Nanobody variants against the Brevibacillus head-to-tail stopper

The target was the head-to-tail stopper from Brevibacillus, or possibly one domain of it: MPLVPMNNKITVYPALLDDEGNPKTDEWDRPVYGGPFSLRCRIQEKTKLVRAQTNQGGVHGVTSQEVVSSAQVLCDRLAPIGDQDRIEFTDELGRVHQYSPLAIEIKRNIGGKPILTEVAL

The starting binder was this nanobody, numbered sequentially like the target: EVQLVESGGGLVQPGRSLTLSCAASGFTVYFSLMGWYRQAPGKQRELVAAINIYQTDYADSVKGRFTISRDNAKNSIYLQMNSLRPEDTALYYCARVLQLESLDNAVWGQGTQVTVSS

Folding the sequences together gives this model.
């Protein structure tokens, strides 16, 4: 049972990844996406600092930085959204907004059960 | 052609284990939200376990006894069922879903029967 009304829809263009988790590219070195699909969700226009993980090279490993997110997408429980996917939302005026996820967090209840997938845009 | 084929069901005694398998074709399980569902006679179908690229989820009734897993090389998911009880008796389905609560556009296998009895 969702805790938040899911009155919005997004279109997800799933990134295609190789066996090592890197984006597959076409012969022009452009990312390749799978077939798009729609998800029911709740979109909140809310400014939030989120911690995003960066890899500044293989020598020193992974670092994390705080970045500003201006919108959050909430999907019920587990959702099939990856951090390299492309997300589109069409607003009430018909304008298309395109996003790459900054962070993906699974919210859980006290018992540890996933209840929401939160995507910072 | 998108297909799911389940296997591994059978008749077992309470307390024993079974492993169910689900082989997928026509899409990649790694990028999908996959689930095991079950339906006992006279009951509604219920979610047993789910897996996506990041995490897993389980029904409370099976948590700690069942484990969902994925083998990307075989494009398959599995359900390890330990400490089986008579109430686990059901037809078990593998599914690709877009959301766990909405089964619109779900792809289903034909199911594999698990019967737990003395």
């Amino acid at each position: 049972m969702p805790l938040v009304p899911m009155n919005n829809k997004i279109t997800v263009y799933p990134a295609l990844l190789d066996d090592e988790g890197n984006p597959k590219t076409d012969e022009w070195d452009r990312p390749v996406y799978g077939g798009p699909f729609s998800l029911r969700c709740r979109i909140q226009e809310k400014t939030k600092l989120v911690r995003a993980q960066t890899n500044q090279g293989g020598v020193h490993g992974v670092t994390s930085q705080e970045v500003v997110s201006s919108a959050q997408v909430l999907c019920d429980r587990l959702a099939p959204i990856g951090d390299q996917d492309r997300i589109e939302f069409t607003d009430e005026l018909g304008r298309v907004h395109q996003y790459s996820p900054l962070a993906i967090e699974i919210k859980r209840n006290i018992g540890g059960k996933p209840i929401l997938t939160e995507v910072a845009l | 052609e998108v297909q799911l084929v389940e296997s591994g069901g059978g008749l077992v005694q309470p307390g024993r284990s079974l492993t169910l398998s689900c082989a997928a074709s026509g899409f990649t399980v790694y990028f999908s939200l996959m689930g095991w569902y079950r339906q006992a006679p006279g009951k509604q179908r219920e979610l047993v376990a789910a897996i996506n690229i990041y995490q897993t989820d389980y029904a409370d009734s099976v948590k700690g006894r069942f484990t969902i897993s994925r083998d990307n090389a075989k494009n398959s998911i599995y359900l390890q069922m330990n400490s089986l009880r008579p109430e686990d008796t059901a037809l078990y389905y593998c599914a690709r879903v877009l959301q766990l609560e909405s089964l619109d556009n779900a792809v289903w296998g034909q199911g594999t029967q698990v019967t737990v009895s003395s």

All structures and binding outcomes here were computed, and none was measured in an experiment.

Next to the starting design, the variant with Asp57Trp and Gln99Trp was predicted to bind the target worse. Asp57, in the binder's CDR2, had formed a salt bridge with target Arg77 and rested against Leu78 and Pro114. Gln99, in CDR3, had lain along target Leu39 and Arg40, hydrogen bonding to the Arg40 backbone. The variant could not be placed reliably on the target, and either bulky indole might have been responsible.

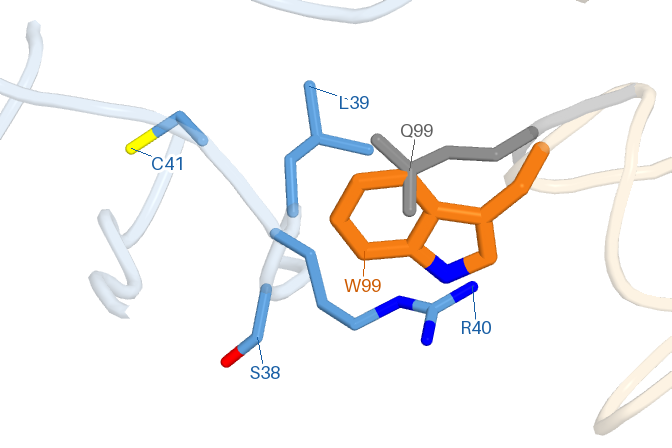
Gln99Trp near target Ser38, Leu39, Arg40 and Cys41, with the variant laid onto the earlier pose, the old side chain gray, the new one orange and target residues blue. Throughout, dashed lines are the polar contacts of just the one model drawn; the text follows the consensus of the predictions, so the two can differ.

It seemed that Tyr54Ile left predicted affinity for the target lower. The CDR2 tyrosine had contacted target Gly82 and Ile104 and made a hydrogen bond to the backbone of Asp83. Isoleucine is shorter and has no hydroxyl, so it probably could not combine those roles, although the model gave no dependable view of its contacts.

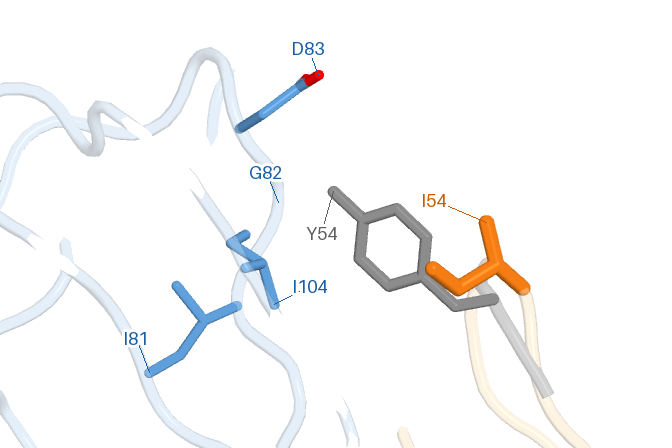
Tyr54Ile, overlaid on the earlier pose, beside target Ile81, Gly82, Asp83 and Ile104.

Given Ala50Tyr and Leu100Val, the variant was expected to fall short of the running best, still the starting design. Ala50 in CDR2 had only grazed target Leu78, while Leu100 in CDR3 had leaned on target Arg77. The new binding geometry was uncertain. Crowding by the tyrosine and lost reach with valine were both plausible, but neither substitution was tried alone.

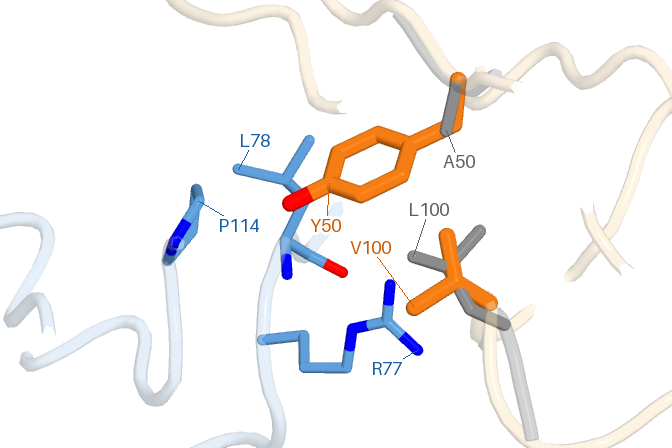
Leu100Val and Ala50Tyr, overlaid on the earlier pose, with target Arg77, Leu78 and Pro114.

For Phe31Arg, predicted affinity was greatly improved. The CDR1 phenylalanine had made nonpolar contact with target Leu16 and Leu17. Arginine kept the Leu17 contact and added a hydrogen bond to the backbone of target Ala15 and a salt bridge with Asp85. Its long aliphatic stem and charged tip apparently suited a site where greasy and polar groups lay close together. This variant became the running best.

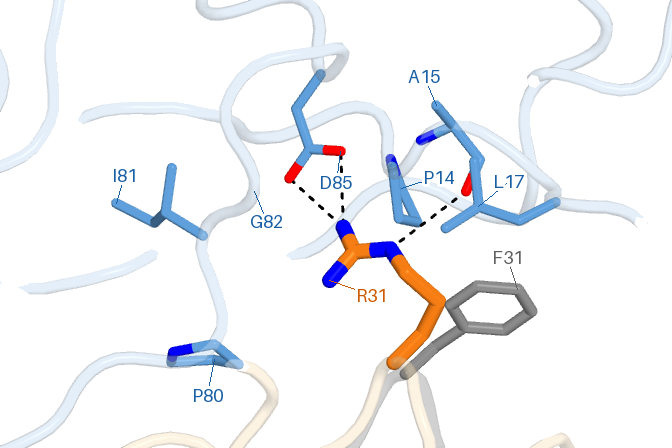
Phe31Arg among target residues including Ala15, Leu17 and Asp85.

Compared with the new running best, the variant with Tyr30Phe and Asn52Asp bound far worse in the prediction. Tyr30 in CDR1 had touched target Leu17, and Asn52 in CDR2 had sat against target Leu78 while hydrogen bonding to the Ala79 backbone. The binder now adopted a different orientation, in which Phe30 had no lasting partner and Asp52 merely brushed target Arg77. This pair alone could not show which substitution mattered.

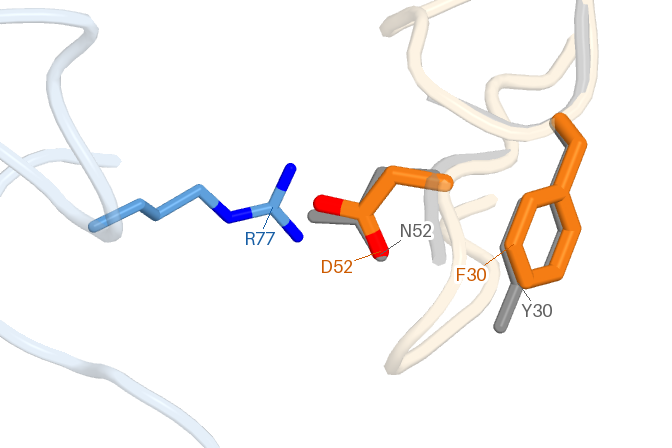
Asn52Asp and Tyr30Phe with target Arg77, the old binder laid onto the new pose.

By itself, Asn52Asp appeared to leave computed affinity far lower. The binder again shifted, and Asp52 held no stable contact in place of those with target Leu78 and Ala79. This substitution was therefore enough for a large loss without Tyr30Phe. Aspartate is nearly the same shape as asparagine, so the likely problem was a negative charge, costly to strip of water, beside a leucine and a stretch of backbone.

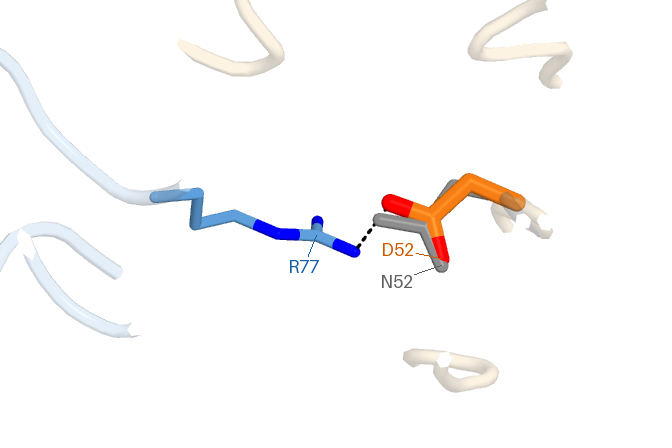
Asn52Asp with target Arg77, the old binder superimposed on the new pose.

With Asn52Ser and Gln99Gly, the variant was expected to fall far short of the running best. Ser52 lost the hydrogen bond to target Ala79 and scarcely reached Leu78, while Gly99 gave up the contacts with target Leu39 and Arg40. Elsewhere, binder Leu100 gained contact with target Leu78 and binder Glu101 settled against target Arg77, but binder Asp57 came away from Leu78. The gains apparently did not make up for shortening both side chains.

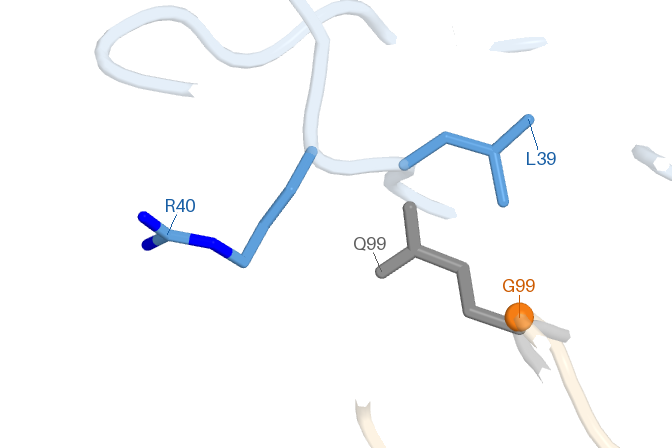
Gln99Gly beside target Leu39 and Arg40.

For Leu33Phe with Gln99Glu, modelled affinity was severely compromised. Leu33 in CDR1 had nestled against target Leu78 and Pro80, where a rigid ring might not have fitted. Glutamate kept the shape of binder Gln99 but could not donate a hydrogen bond to the backbone of target Arg40. No trustworthy complex emerged, so both explanations remained conjecture.

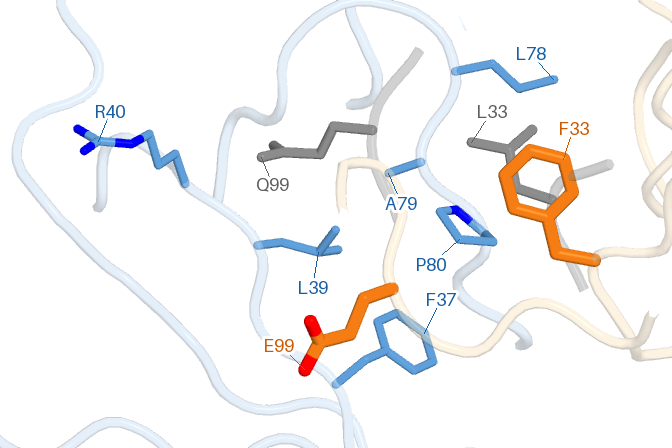
Leu33Phe and Gln99Glu with target residues including Leu39, Arg40, Leu78 and Pro80.

Set beside the running best, the variant with Leu33Trp and Ser102Gln was predicted to bind much more weakly. Its position on the target was unresolved. Ser102 in CDR3 had made no persistent contact, whereas Leu33 had fitted against target Leu78 and Pro80. Suspicion thus fell mainly on the bulk of tryptophan, though the pairing prevented a firm assignment.

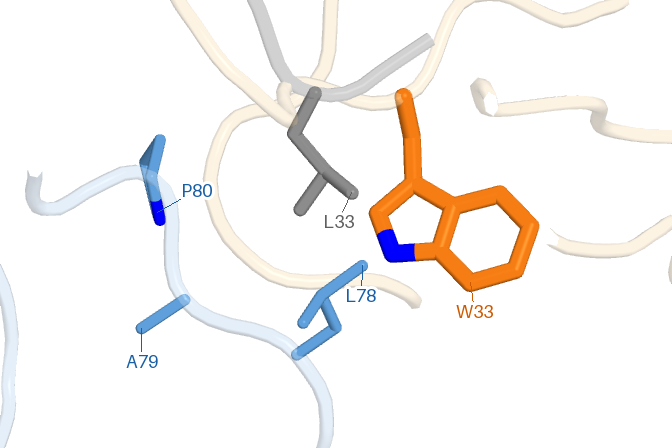
Leu33Trp beside target Leu78, Ala79 and Pro80.

Together, Asp57Tyr and Gln99Tyr seemed to leave predicted affinity far lower. In the running best, Asp57 had formed salt bridges with target Arg77 and Lys113 and touched Leu78 and Pro114, while Gln99 had bonded to the backbone of target Arg40. The substitutions removed a complementary charge and put large rings at both sites. Either could have hurt, and the model offered no reliable arrangement to decide between them.

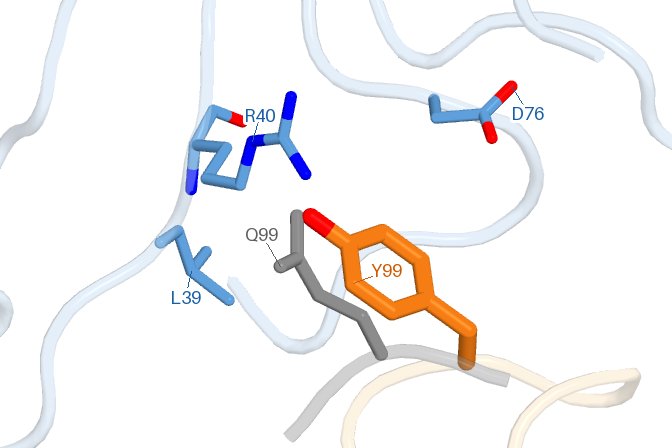
Gln99Tyr near target Leu39, Arg40 and Asp76.

Given Asn52Glu and Leu98Ile, the variant was expected to trail the running best by a wide margin. Glu52 still lay against target Leu78 but lacked the hydrogen bond to Ala79. In CDR3, Leu98 had pressed on target Phe37, whereas Ile98 only skimmed Ser38, Leu39 and Pro80. Binder Asp57 also lost contact with target Leu78, and binder Glu101 lost its salt bridge to target Arg77. The result fitted an intolerance of acid at position 52, though the altered branching at 98 may have contributed.

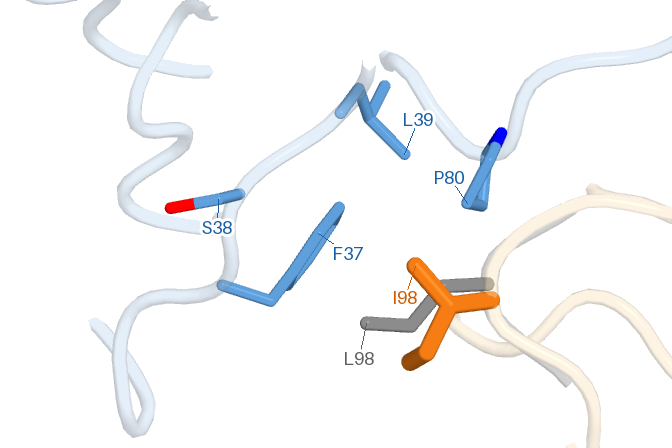
Leu98Ile with target Phe37, Ser38, Leu39 and Pro80.

In the case of Asp57Pro, computed affinity was heavily compromised. Proline removed the carboxylate that had paired with target Arg77 and Lys113, and its ring may also have distorted the CDR2 backbone. With no credible placement of the variant, the effects of charge and conformation could not be separated.

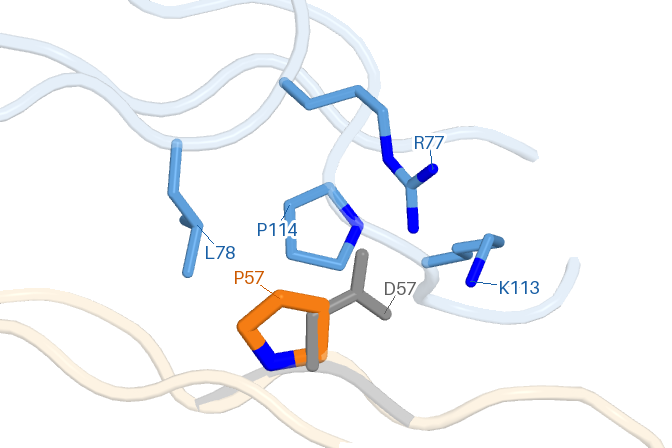
Asp57Pro, overlaid on the earlier pose, with target Arg77, Leu78, Lys113 and Pro114.

Next to the running best, the variant with Tyr30Leu and Glu101Asp was predicted to bind better. Leu30 touched target Leu17 just as tyrosine had. Asp101 in CDR3 retained the salt bridge with target Arg77, although it sat near the like charge of target Asp76. These contacts did not explain the gain, and neither substitution could be credited alone. Both were carried forward with Phe31Arg as the new running best.

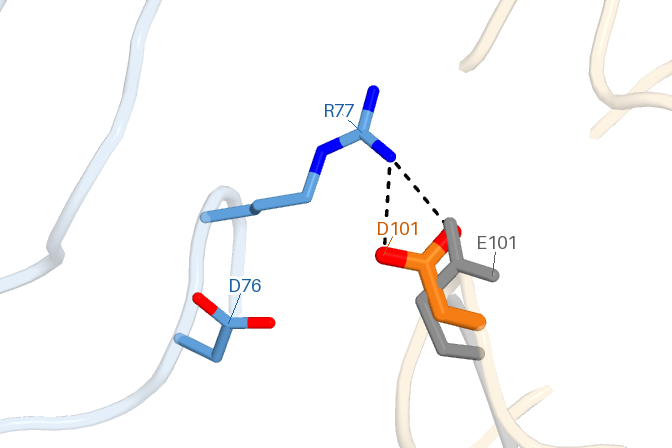
Glu101Asp beside target Asp76 and Arg77.

It appeared that Leu33Lys and Thr56Leu left modelled affinity much lower. Thr56 in CDR2 had only lightly met target Leu78 and Pro114, while Leu33 had supplied nonpolar contact with target Leu78 and Pro80. Placing a charged lysine against that patch was the more obvious liability, but it was not tested separately, and the variant's binding mode was unclear.

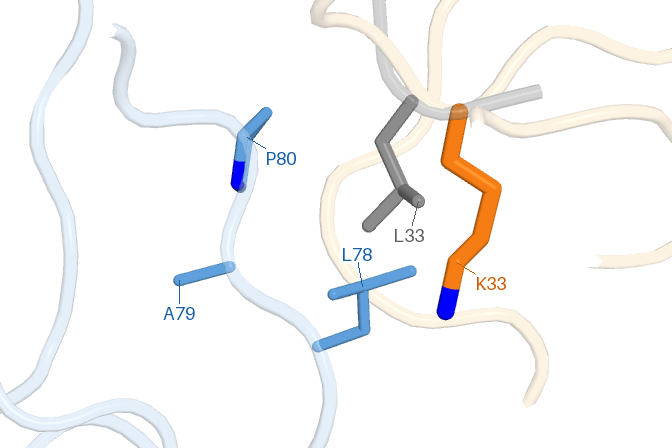
Leu33Lys near target Leu78, Ala79 and Pro80.

With Gln99Tyr alone, the variant was expected to fall far below the running best. Glutamine had hydrogen bonded to the backbone of target Arg40, in a strand. The tyrosine's contacts could not be established, but a rigid ring probably could not reproduce the fit of a slim, flexible amide. This suggested that Gln99Tyr could have accounted for the earlier loss alongside Asp57Tyr.

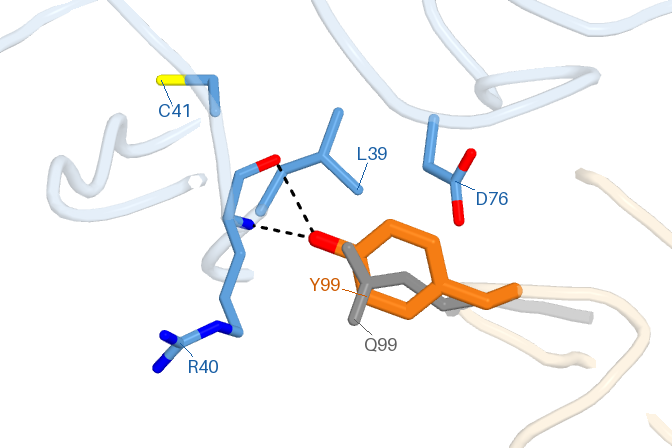
Gln99Tyr with target Leu39, Arg40, Cys41 and Asp76.

For Ser102Asp, predicted affinity was essentially unaltered. Neither serine nor aspartate engaged the target consistently, which probably explained the tolerance. The neighbouring binder residue, Asp101, lost its salt bridge with target Arg77 at no evident cost, hinting that this pairing was dispensable. The running best stayed as it was.

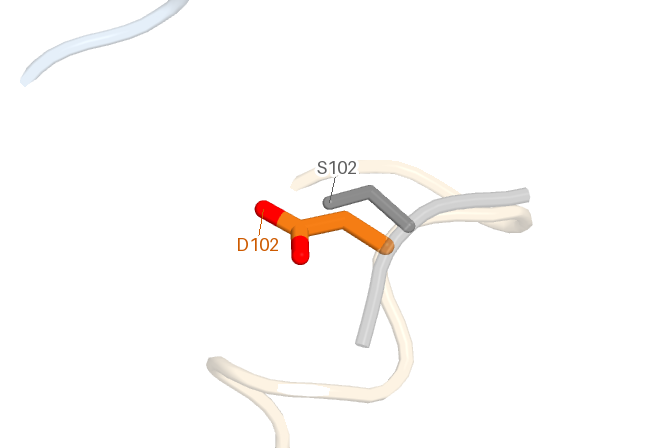
Ser102Asp, with no target residue close enough to be drawn.

Relative to the running best, the Asn52Phe variant was modelled to bind about equally well. The hydrogen bond to the backbone of target Ala79 gave way to ring contacts with Pro80 and Ile81. Binder Tyr54 meanwhile lost its contact with target Gly82 and its bond to the Asp83 backbone. New nonpolar contact seemingly offset those losses, so position 52 did not strictly require a hydrogen bond. Asparagine was kept.

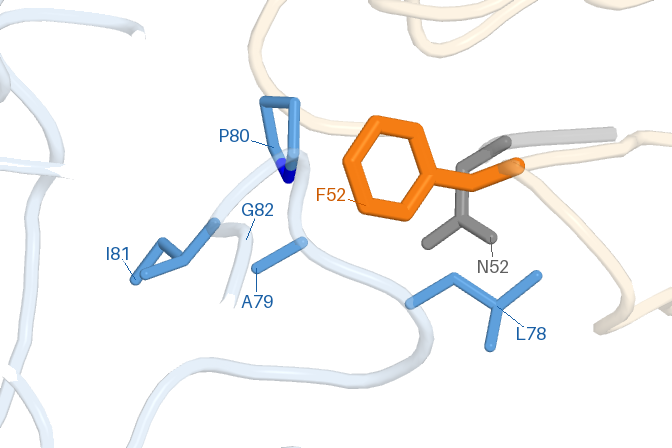
Asn52Phe beside the target stretch from Leu78 to Gly82.

It seemed that Arg31Trp left expected affinity far lower. Arginine had lain against target Pro14 and Leu17, bonded to the Ala15 backbone and paired with Asp85. The variant had no well-defined position on the target. Still, phenylalanine and tryptophan had now both fared much worse than arginine, suggesting that this site preferred a flexible, positive side chain to an aromatic one.

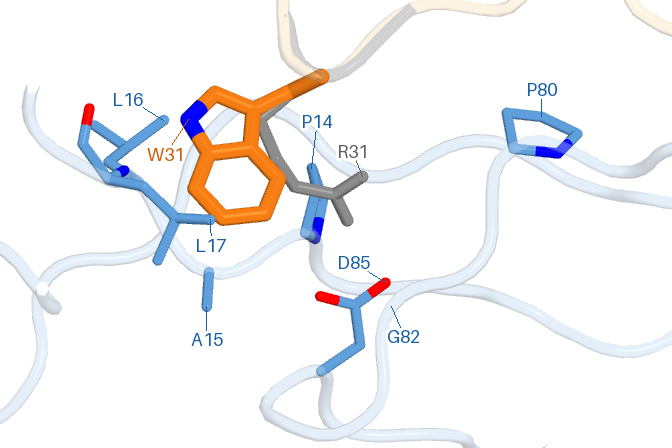
Arg31Trp, overlaid on the earlier pose, with target residues including Pro14, Ala15, Leu17 and Asp85.

Given Gln55Gly and Ser102Asp, the variant was expected to surpass the running best. Gln55 in CDR2 had contacted target Ile106 and hydrogen bonded to Arg108, whereas glycine only grazed Leu78 and Arg108. Binder Asp102 found no steady partner. Binder Tyr54 left target Gly82 but gained contact with Ile106 and a hydrogen bond to the Ile81 backbone, and binder Gln99 regained contact with target Leu39. Binder Arg31 lost its bonds to target Ala15 and Asp85. Since Ser102Asp alone had been neutral, Gln55Gly was the likelier cause, perhaps by giving Tyr54 room to resettle. Both substitutions were kept.

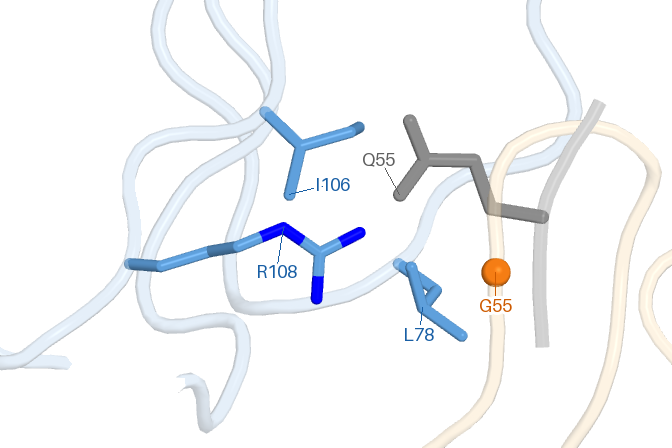
Gln55Gly with target Leu78, Ile106 and Arg108.

That variant was the best overall, carrying Tyr30Leu, Phe31Arg, Gln55Gly, Glu101Asp and Ser102Asp. Its interface was modelled with confidence, and it was predicted to bind far better than the starting design.

Its sequence was: EVQLVESGGGLVQPGRSLTLSCAASGFTVLRSLMGWYRQAPGKQRELVAAINIYGTDYADSVKGRFTISRDNAKNSIYLQMNSLRPEDTALYYCARVLQLDDLDNAVWGQGTQVTVSS

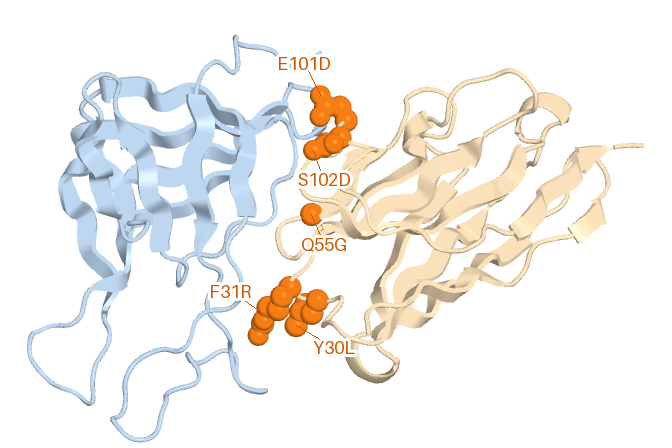
The whole final complex, with the target pale blue, the binder pale orange and side chains that differ from the start shown as orange spheres.

The predictions favored a binder that covered the target loop from Arg77 to Ile81 with nonpolar contacts and hydrogen bonds to its backbone. Binder Leu33 supplied a medium-sized aliphatic group against target Leu78 and Pro80. Position 52 accepted either asparagine, bonding to target Ala79, or phenylalanine, resting on Pro80 and Ile81. Binder Tyr54 offered both a ring for target Ile104 and Ile106 and a hydrogen bond to the loop, apparently helped by glycine at 55.

Around that centre, the predictions favored glutamine at 99 against target Leu39 and Arg40, aspartate at 57 near target Lys113, and arginine at 31 beside target Leu17. That arginine gave the only large gain in a single step, although its polar bonds did not persist in the final model. Binder Leu98 and Leu100 contacted target Phe37 and Arg77, respectively, and binder Asp101 ended up paired with target Arg40, but none of these positions was varied alone. Position 102 tolerated either serine or aspartate.

The predictions argued most directly against aromatic residues at 31, aspartate at 52, isoleucine at 54, proline at 57 and tyrosine at 99. On the weaker evidence of paired substitutions, they also disfavored bulky or charged residues at 33, serine or glutamate at 52, aromatic residues at 57 and every other replacement tried for Gln99.